The target is a gamma-glutamylcyclotransferase AIG2-like domain-containing protein, and the binder is a nanobody, numbered sequentially along its chain. All structures and outcomes here are computed, and none has been confirmed by experiment.

Target sequence: MSKTIVAVYGTLLSGLHNHTLLEMHPDEVKFLGKGLADFYAIMYSAGGFPILSFVEPEYRPVVELYEVGEKTLKLLDQLEGYPGWYDRQERNFIGQTGEKIRAFIYFQNHAQDLDVVPLGDWRKYREGGNR

Starting nanobody: QVQLVESGGALVQPGGSLRLSCAASGFTSNDYVMRWYRQAPGKEREWVAGMFISAGITSYEDSVKGRFTISRDDARNTVYLQMNSLKPEDTAVYYCNVYLGRDYWGQGTQVTVSS

Modelled complex:
């Protein structure tokens, strides 16, 4: 069974409302820890969820990294509307102990006129914005 | 108190149909996955199907695809498993399961497919 690593940064973060999709096939999923993008991008808020874009990059996105199996990747693609709504690319990330990790990340380059999420950190943005 | 109550298990002939229900209570979130497992005598419990409730995303074990369909009653926190074209190898105790930081299990309902 091939395994793929996915970096999540929005509603799939632990404790957020889509996270339990990762529990559909629990034997397929391993949490690898928090991570930081080894690249620049920009994160916008669409209200209840973020949109990551590579157009006019500003921050290094803050993510959680998961190793997932093929069945789980298909479910994530369904949730994200890949390939029609979001696309995904394999990119480099830095893990909690400094290790380099290649992982897929979902993105959409067409967002305009939305608020920028500071520091590419959706969890912190939600905490500040939910006051 | 999270509670899961399965119902609908019965004796049916090969080729028959049966609908199982899992009524869930004791929590308020729709941000969960409801899973069906089954366990035949002398075998390990195996995953059968599941639904991510808030988005309606479903997944099936290969041997049941096209025969089993999972659905939800929007008004009643209840998930159904419609089982068609039943085979003797579908005979098992069927369990519903919810993950909410830990696994919660129902008591199970017996399905027997026999001529």
């Amino acid at each position: 069974m091939s395994k793929t690593i996915v970096a999540v940064y929005g509603t799939l973060l632990s404790g957020l409302h889509n996270h339990t999709l990762l529990e559909m096939h629990p034997d397929e999923v391993k949490f690898l820890g928090k991570g930081l993008a080894d690249f620049y991008a920009i994160m916008y808020s669409a209200g209840g969820f973020p949109i990551l874009s590579f157009v006019e990059p500003e921050y290094r996105p803050v993510v959680e990294l998961y190793e997932v199996g093929e069945k789980t990747l298909k479910l994530l693609d369904q949730l994200e509307g890949y390939p029609g709504w979001y696309d995904r690319q394999e990119r480099n990330f830095i893990g909690q102990t400094g290790e380099k990790i290649r992982a897929f990340i979902y993105f959409q380059n067409h967002a305009q006129d939305l608020d920028v999420v500071p520091l590419g950190d959706w969890r912190k943005y939600r905490e500040g914005g939910n006051r | 108190q999270v509670q899961l109550v399965e119902s609908g298990g019965a004796l049916v002939q090969p080729g028959g149909s049966l609908r199982l229900s899992c009524a869930a209570s004791g929590f308020t979130s729709n941000d969960y996955v409801m899973r069906w497992y089954r366990q035949a005598p002398g075998k390990e419990r195996e995953w059968v199907a599941g639904m991510f409730i808030s988005a309606g995303i479903t997944s099936y074990e290969d041997s049941v695809k096209g025969r089993f369909t999972i659905s939800r009653d929007d008004a009643r926190n209840t998930v159904y498993l419609q089982m068609n074209s039943l085979k003797p190898e579908d005979t098992a105790v069927y369990y519903c399961n919810v993950y909410l930081g830990r696994d919660y299990w129902g008591q199970g309902t017996q399905v027997t497919v026999s001529s």

The nanobody sits across the target's His17 to Pro26 segment and a helix bearing Leu75, Gln78 and Leu79. In CDR1, Asp31 rests on target His17, the backbones of Asp31 and Tyr32 hydrogen-bond to Thr20, Val33 touches Met24, and Arg35 bonds to the Glu23 backbone while leaning on Pro26. Framework Trp47 bonds to the Met24 backbone.

In CDR2, Phe52 covers target Asn18, Thr20 and Leu21, Ile57 nestles among Leu21, Leu75, Gln78 and Leu79, and Ser59 hydrogen-bonds to His25. CDR3 contributes Tyr99, against target Glu23.

## Variant 1

S54A/I57P/Y99W is a far poorer predicted binder than the start, with no reliable pose. Ser54 only grazes target His17 and Asn18, so its loss seems minor. Proline may distort CDR2 where Ile57 meets the target's leucines, and tryptophan adds bulk beside Glu23, but the effects cannot be separated.

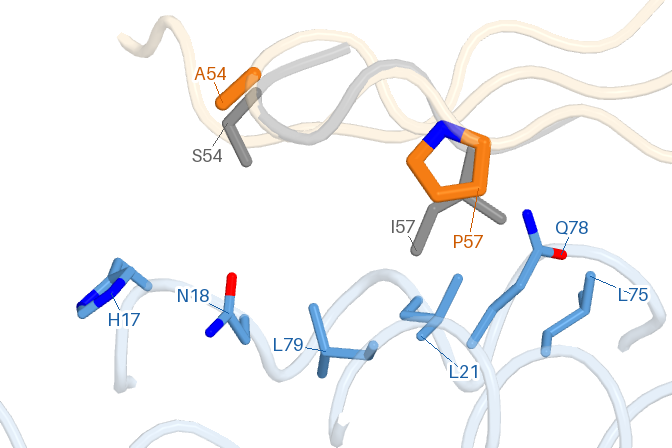
I57P and S54A, laid onto the earlier pose near target His17, Asn18, Leu21 and Leu75, with old side chains gray, new ones orange and target residues blue. Here and below, any dashes link polar atoms that lie close in one sampled model; the description keeps to bonds found in a majority of the models.

## Variant 2

V33Y/F52L/S54Q also gives a much poorer predicted binder, which cannot be placed with confidence. Tyrosine may be too large for Val33's spot against target Met24, while leucine removes the ring over Asn18, Thr20 and Leu21.

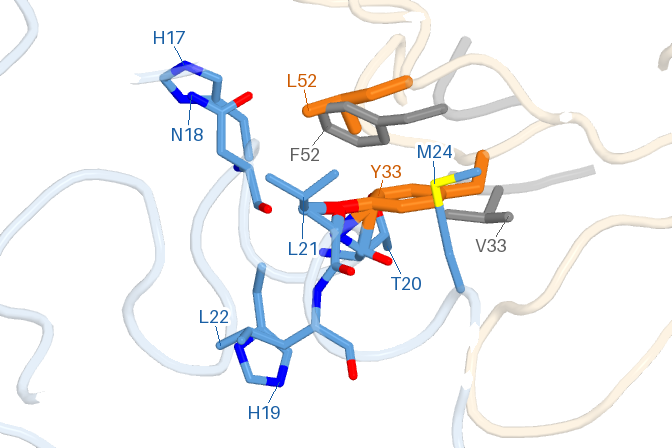
V33Y and F52L beside target Asn18, Thr20, Leu21 and Met24.

## Variant 3

With Y32S/I57H/S59L, predicted binding falls steeply and the pose becomes uncertain. Tyr32 bonds through its backbone, which serine could also do. Likelier costs are a polar histidine among the target's leucines and the loss of Ser59's hydroxyl beside His25.

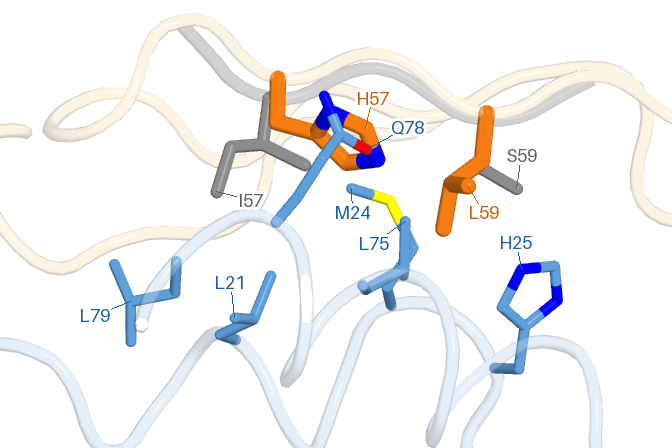
I57H and S59L, laid onto the earlier pose near target Leu21, His25, Leu75 and Leu79.

## Variant 4

Y32M/R35Y/F52W is a far poorer predicted binder and finds no dependable pose. Tyrosine may be unable to reproduce Arg35's bond to the target's Glu23 backbone, and tryptophan may crowd Thr20 and Leu21. The start remains the incumbent.

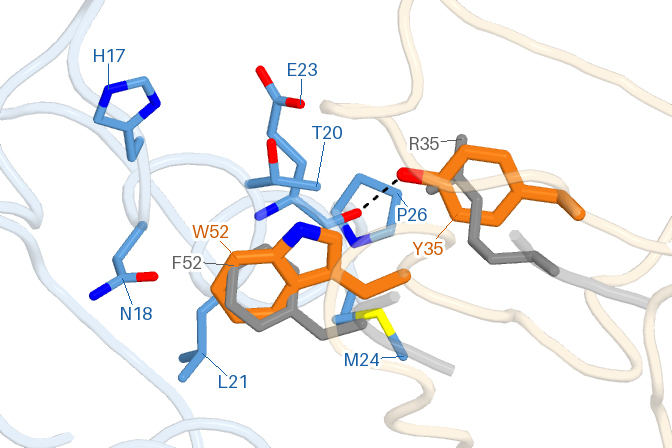
F52W and R35Y near target Thr20, Leu21, Glu23 and Pro26.

## Variant 5

V33T/R35K is a better predicted binder and becomes the incumbent. Threonine has valine's shape but adds a hydroxyl. It keeps the contact with target Met24 and now lies against Thr20, hydrogen-bonding to both its side chain and its backbone. Lys35 preserves the bond to the Glu23 backbone and packs against Glu23 and Met24 instead of Pro26.

These gains appear to outweigh losing Asp31's bond to Thr20 and Ile57's contact with Leu75, though the swaps share the credit.

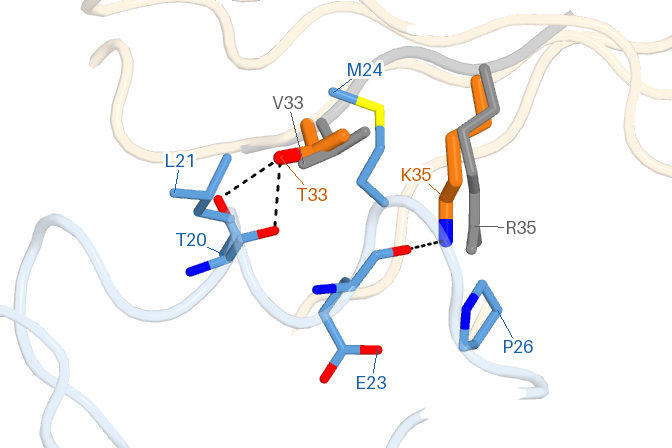
V33T and R35K alongside target Thr20, Glu23, Met24 and Pro26.

## Variant 6

G50F/Y99K makes a much poorer predicted binder than the new incumbent, without a trustworthy pose. Gly50 just brushes target Met24, where a ring may not fit. Lysine might seem a natural partner for Glu23, but it gives up Tyr99's flat packing surface.

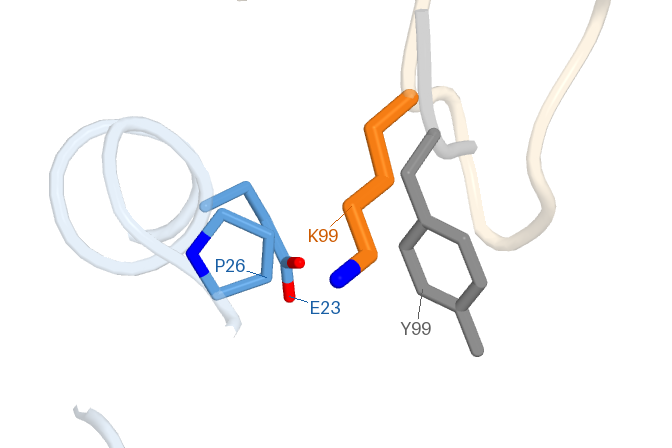
Y99K, laid onto the earlier pose near target Glu23 and Pro26.

## Variant 7

T33A/F52Y/S54V is far poorer as a predicted binder, and its placement is unresolved. Alanine removes Thr33's hydroxyl near target Thr20 and shortens its reach toward Met24. That is a plausible cause, although both CDR2 swaps also add bulk near Asn18.

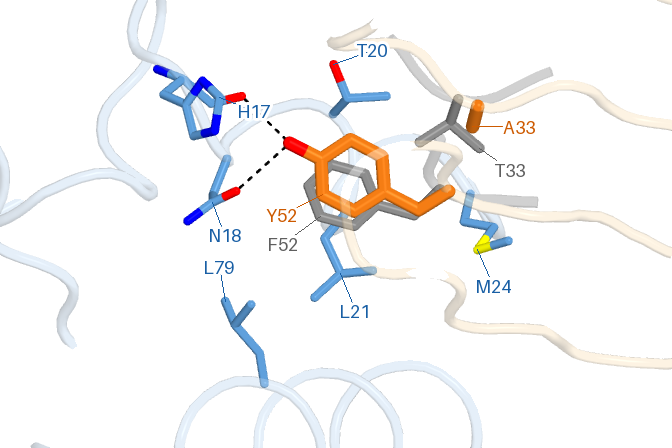
F52Y and T33A near target Asn18, Thr20, Leu21 and Met24.

## Variant 8

T33V/K35R/Y99F yields a poorer predicted binder. Val33 touches target Thr20 and Met24 without hydrogen bonding, and Arg35 keeps the Glu23 backbone bond but loses lysine's packing. Phe99 meets Glu23 as tyrosine does.

Asp31's bond to Thr20 and Ile57's contact with Leu75 return, while Trp47 stops packing on Met24 and Phe52 leaves Thr20. The result fits a preference for Thr33 with Lys35.

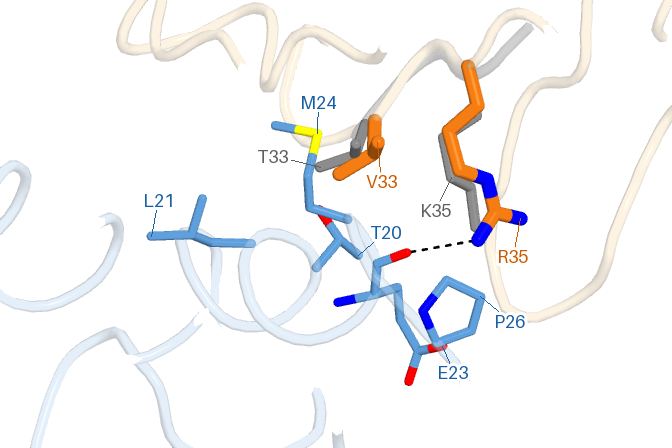
T33V and K35R beside target Thr20, Glu23 and Met24.

## Variant 9

K35R/G56S is again a poorer predicted binder. Arginine holds the bond to the target's Glu23 backbone but loses the packing against Glu23 and Met24, and Ile57's renewed contact with Leu75 does not make up the difference. Neither glycine nor serine at 56 steadily touches the target. This points toward lysine's slimmer end fitting better, though Ser56 could affect the loop's shape.

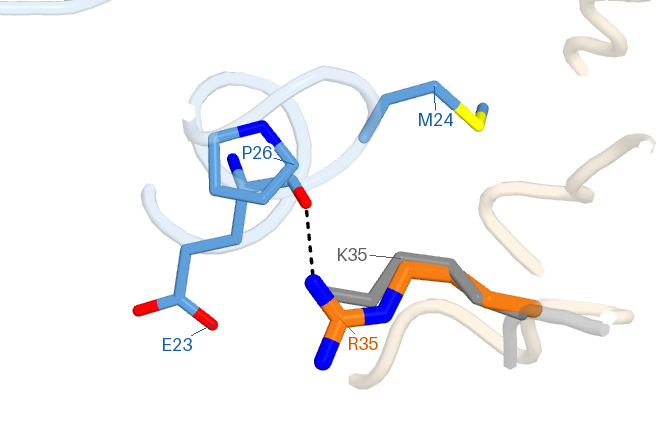
K35R near target Glu23, Met24 and Pro26.

## Variant 10

I57S/Y99G produces a far poorer predicted binder with no convincing pose. Both swaps strip away packing surface, Ile57's against target Gln78 and Leu79 and Tyr99's against Glu23. Either loss could be enough.

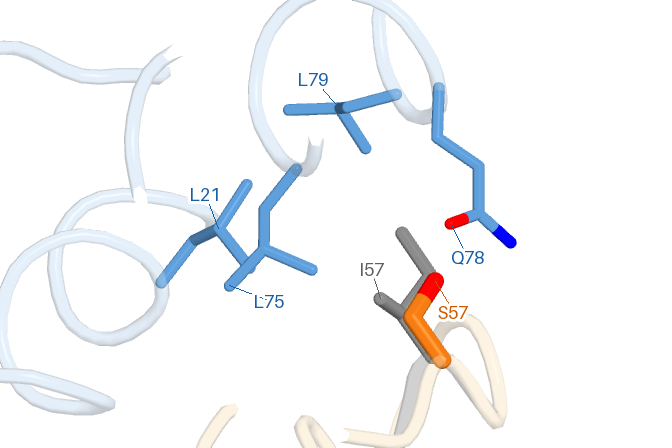
I57S, laid onto the earlier pose near target Leu21, Leu75, Gln78 and Leu79.

## Variant 11

Predicted binding drops sharply with D31G/T33A/K35R, and no pose is well supported. CDR1 gives up the side chain resting on target His17, the hydroxyl facing Thr20 and the lysine lying along Glu23 and Met24. Arg35 retains a pose in other variants, so it is unlikely to be the whole explanation.

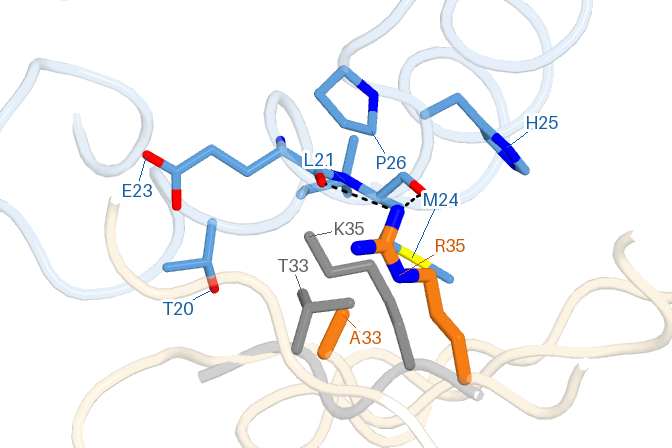
T33A and K35R near target Thr20, Glu23 and Met24.

## Variant 12

D31E/F52N/S54Y is a better predicted binder and takes over as the incumbent. Glu31 stays on target His17. Asn52 keeps the Leu21 contact and hydrogen-bonds to Thr20, while Tyr54 packs against His17 and Asn18, where serine made only glancing contact. In effect, CDR2 moves its ring toward His17 and offers Thr20 a polar partner, which may explain the gain, although no swap is isolated.

There are costs. Thr33 retains only its bond to the Thr20 backbone and its contact with Met24. Framework Lys65 also comes close to target Lys74, a potentially repulsive pairing.

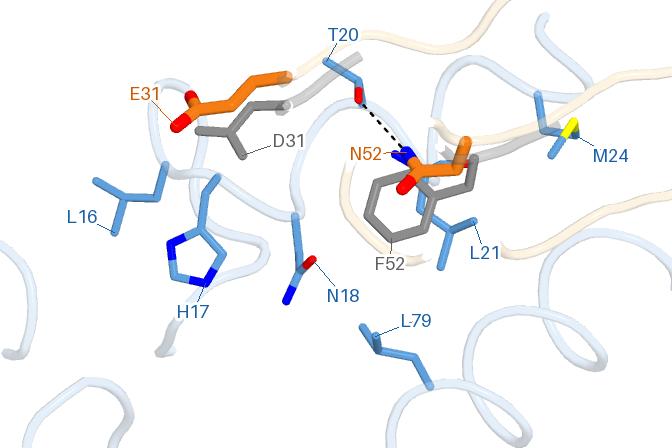
F52N and D31E beside target His17, Asn18, Thr20 and Leu21.

## Variant 13

T33Q/Y99H is a much poorer predicted binder, lacking a credible pose. Glutamine can hydrogen-bond but may be too long for Thr33's place between target Thr20 and Met24. Histidine also offers Glu23 a smaller, more polar ring than Tyr99 does.

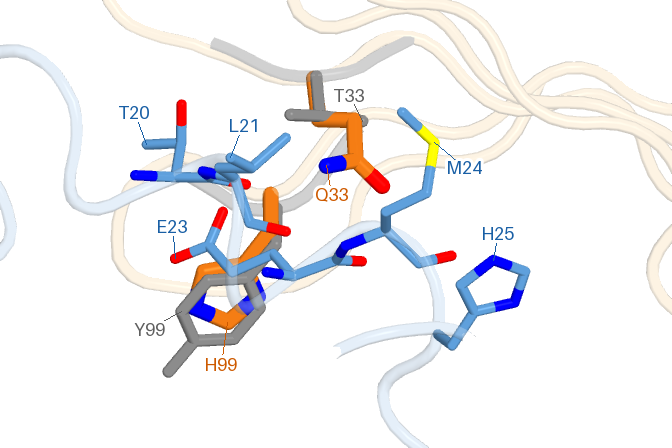
T33Q and Y99H, laid onto the earlier pose near target Thr20, Glu23 and Met24.

## Variant 14

E31G/T33V/Y54G gives a far poorer predicted binder that cannot be reliably positioned. The glycines remove the side chains covering target His17 and may loosen both loops, while valine lacks a hydroxyl for the Thr20 backbone.

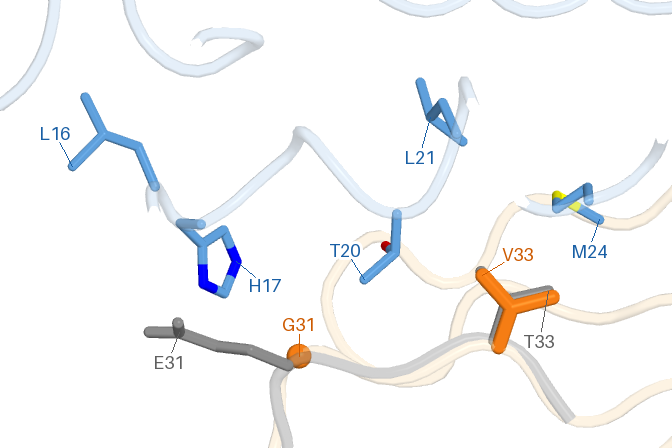
T33V and E31G near target His17, Thr20 and Met24.

## Variant 15

N52F/Y54A/Y99F comes out as a poorer predicted binder. Phe52 again covers target Asn18, Thr20 and Leu21 but cannot form asparagine's hydrogen bond. Ala54 loses His17 and scarcely reaches Asn18, and Phe99 stays on Glu23.

Thr33 recovers its fuller contact with Thr20, and Lys65 moves away from target Lys74, yet these changes do not compensate. This supports Asn52 with Tyr54, although losing the Tyr99 hydroxyl may also matter.

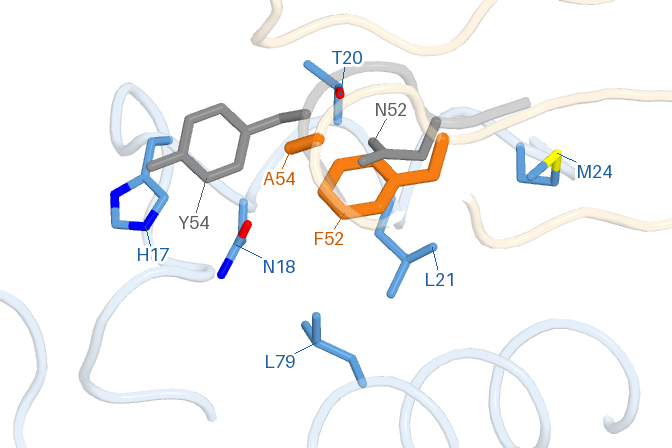
N52F and Y54A beside target His17, Asn18, Thr20 and Leu21.

## Variant 16

T33V/Y54K/I57P is a far poorer predicted binder, with its pose left in doubt. It removes the hydroxyl bonded to the target's Thr20 backbone, trades the ring on His17 and Asn18 for a flexible charged chain, and puts proline where Ile57 meets Leu21, Gln78 and Leu79. Any of these could contribute.

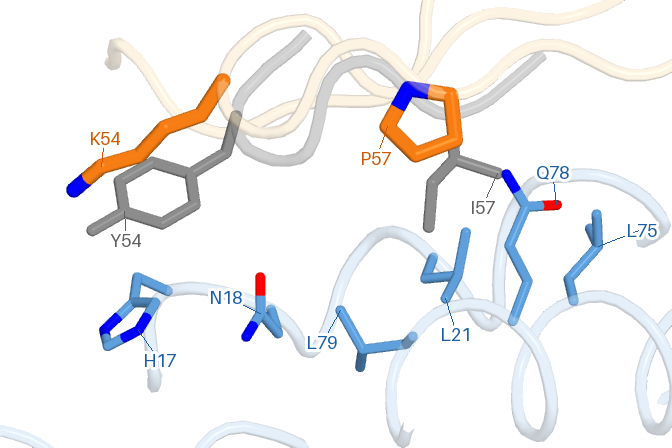
I57P and Y54K, laid onto the earlier pose near target His17, Asn18, Leu21 and Leu79.

## The resulting design

The best design is variant 12, which carries D31E/V33T/R35K/F52N/S54Y relative to the start. It is a far better predicted binder than the starting nanobody, although its modelled interface is only moderately confident.

Final nanobody: QVQLVESGGALVQPGGSLRLSCAASGFTSNEYTMKWYRQAPGKEREWVAGMNIYAGITSYEDSVKGRFTISRDDARNTVYLQMNSLKPEDTAVYYCNVYLGRDYWGQGTQVTVSS

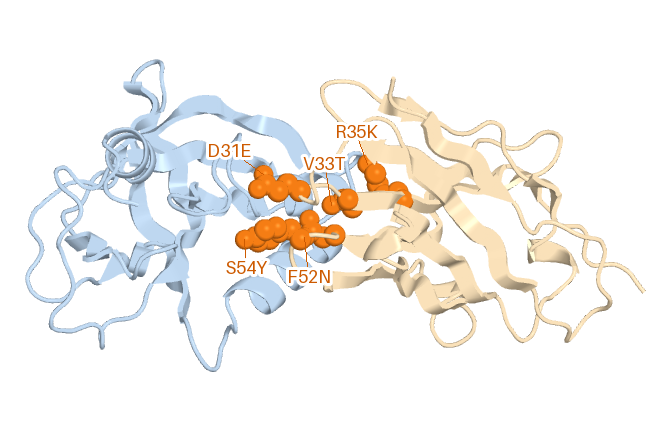
The whole final complex, with the target pale blue, the binder pale orange and side chains that differ from the start as orange spheres.

## What this target wants

The predictions favor compact polar partners for target Thr20, supplied by Thr33 and Asn52, with a ring at binder position 54 and a side chain such as Glu31 against His17. Along target Glu23 to His25, they favor lysine over arginine at 35, and keeping Trp47's bond to the Met24 backbone and Ser59's bond to His25. Hydrophobic Ile57 covers target Leu21, Gln78 and Leu79, and Tyr99 supplies a ring against Glu23.

They disfavor variants that shrink or enlarge position 33, put proline or a polar residue at 57, place glycine at 31, or replace Tyr99, though phenylalanine there at least preserves the contact. Every variant combines swaps, so these preferences for individual positions remain inferences. Binder Lys65 beside target Lys74 is a possible liability that no swap tests directly.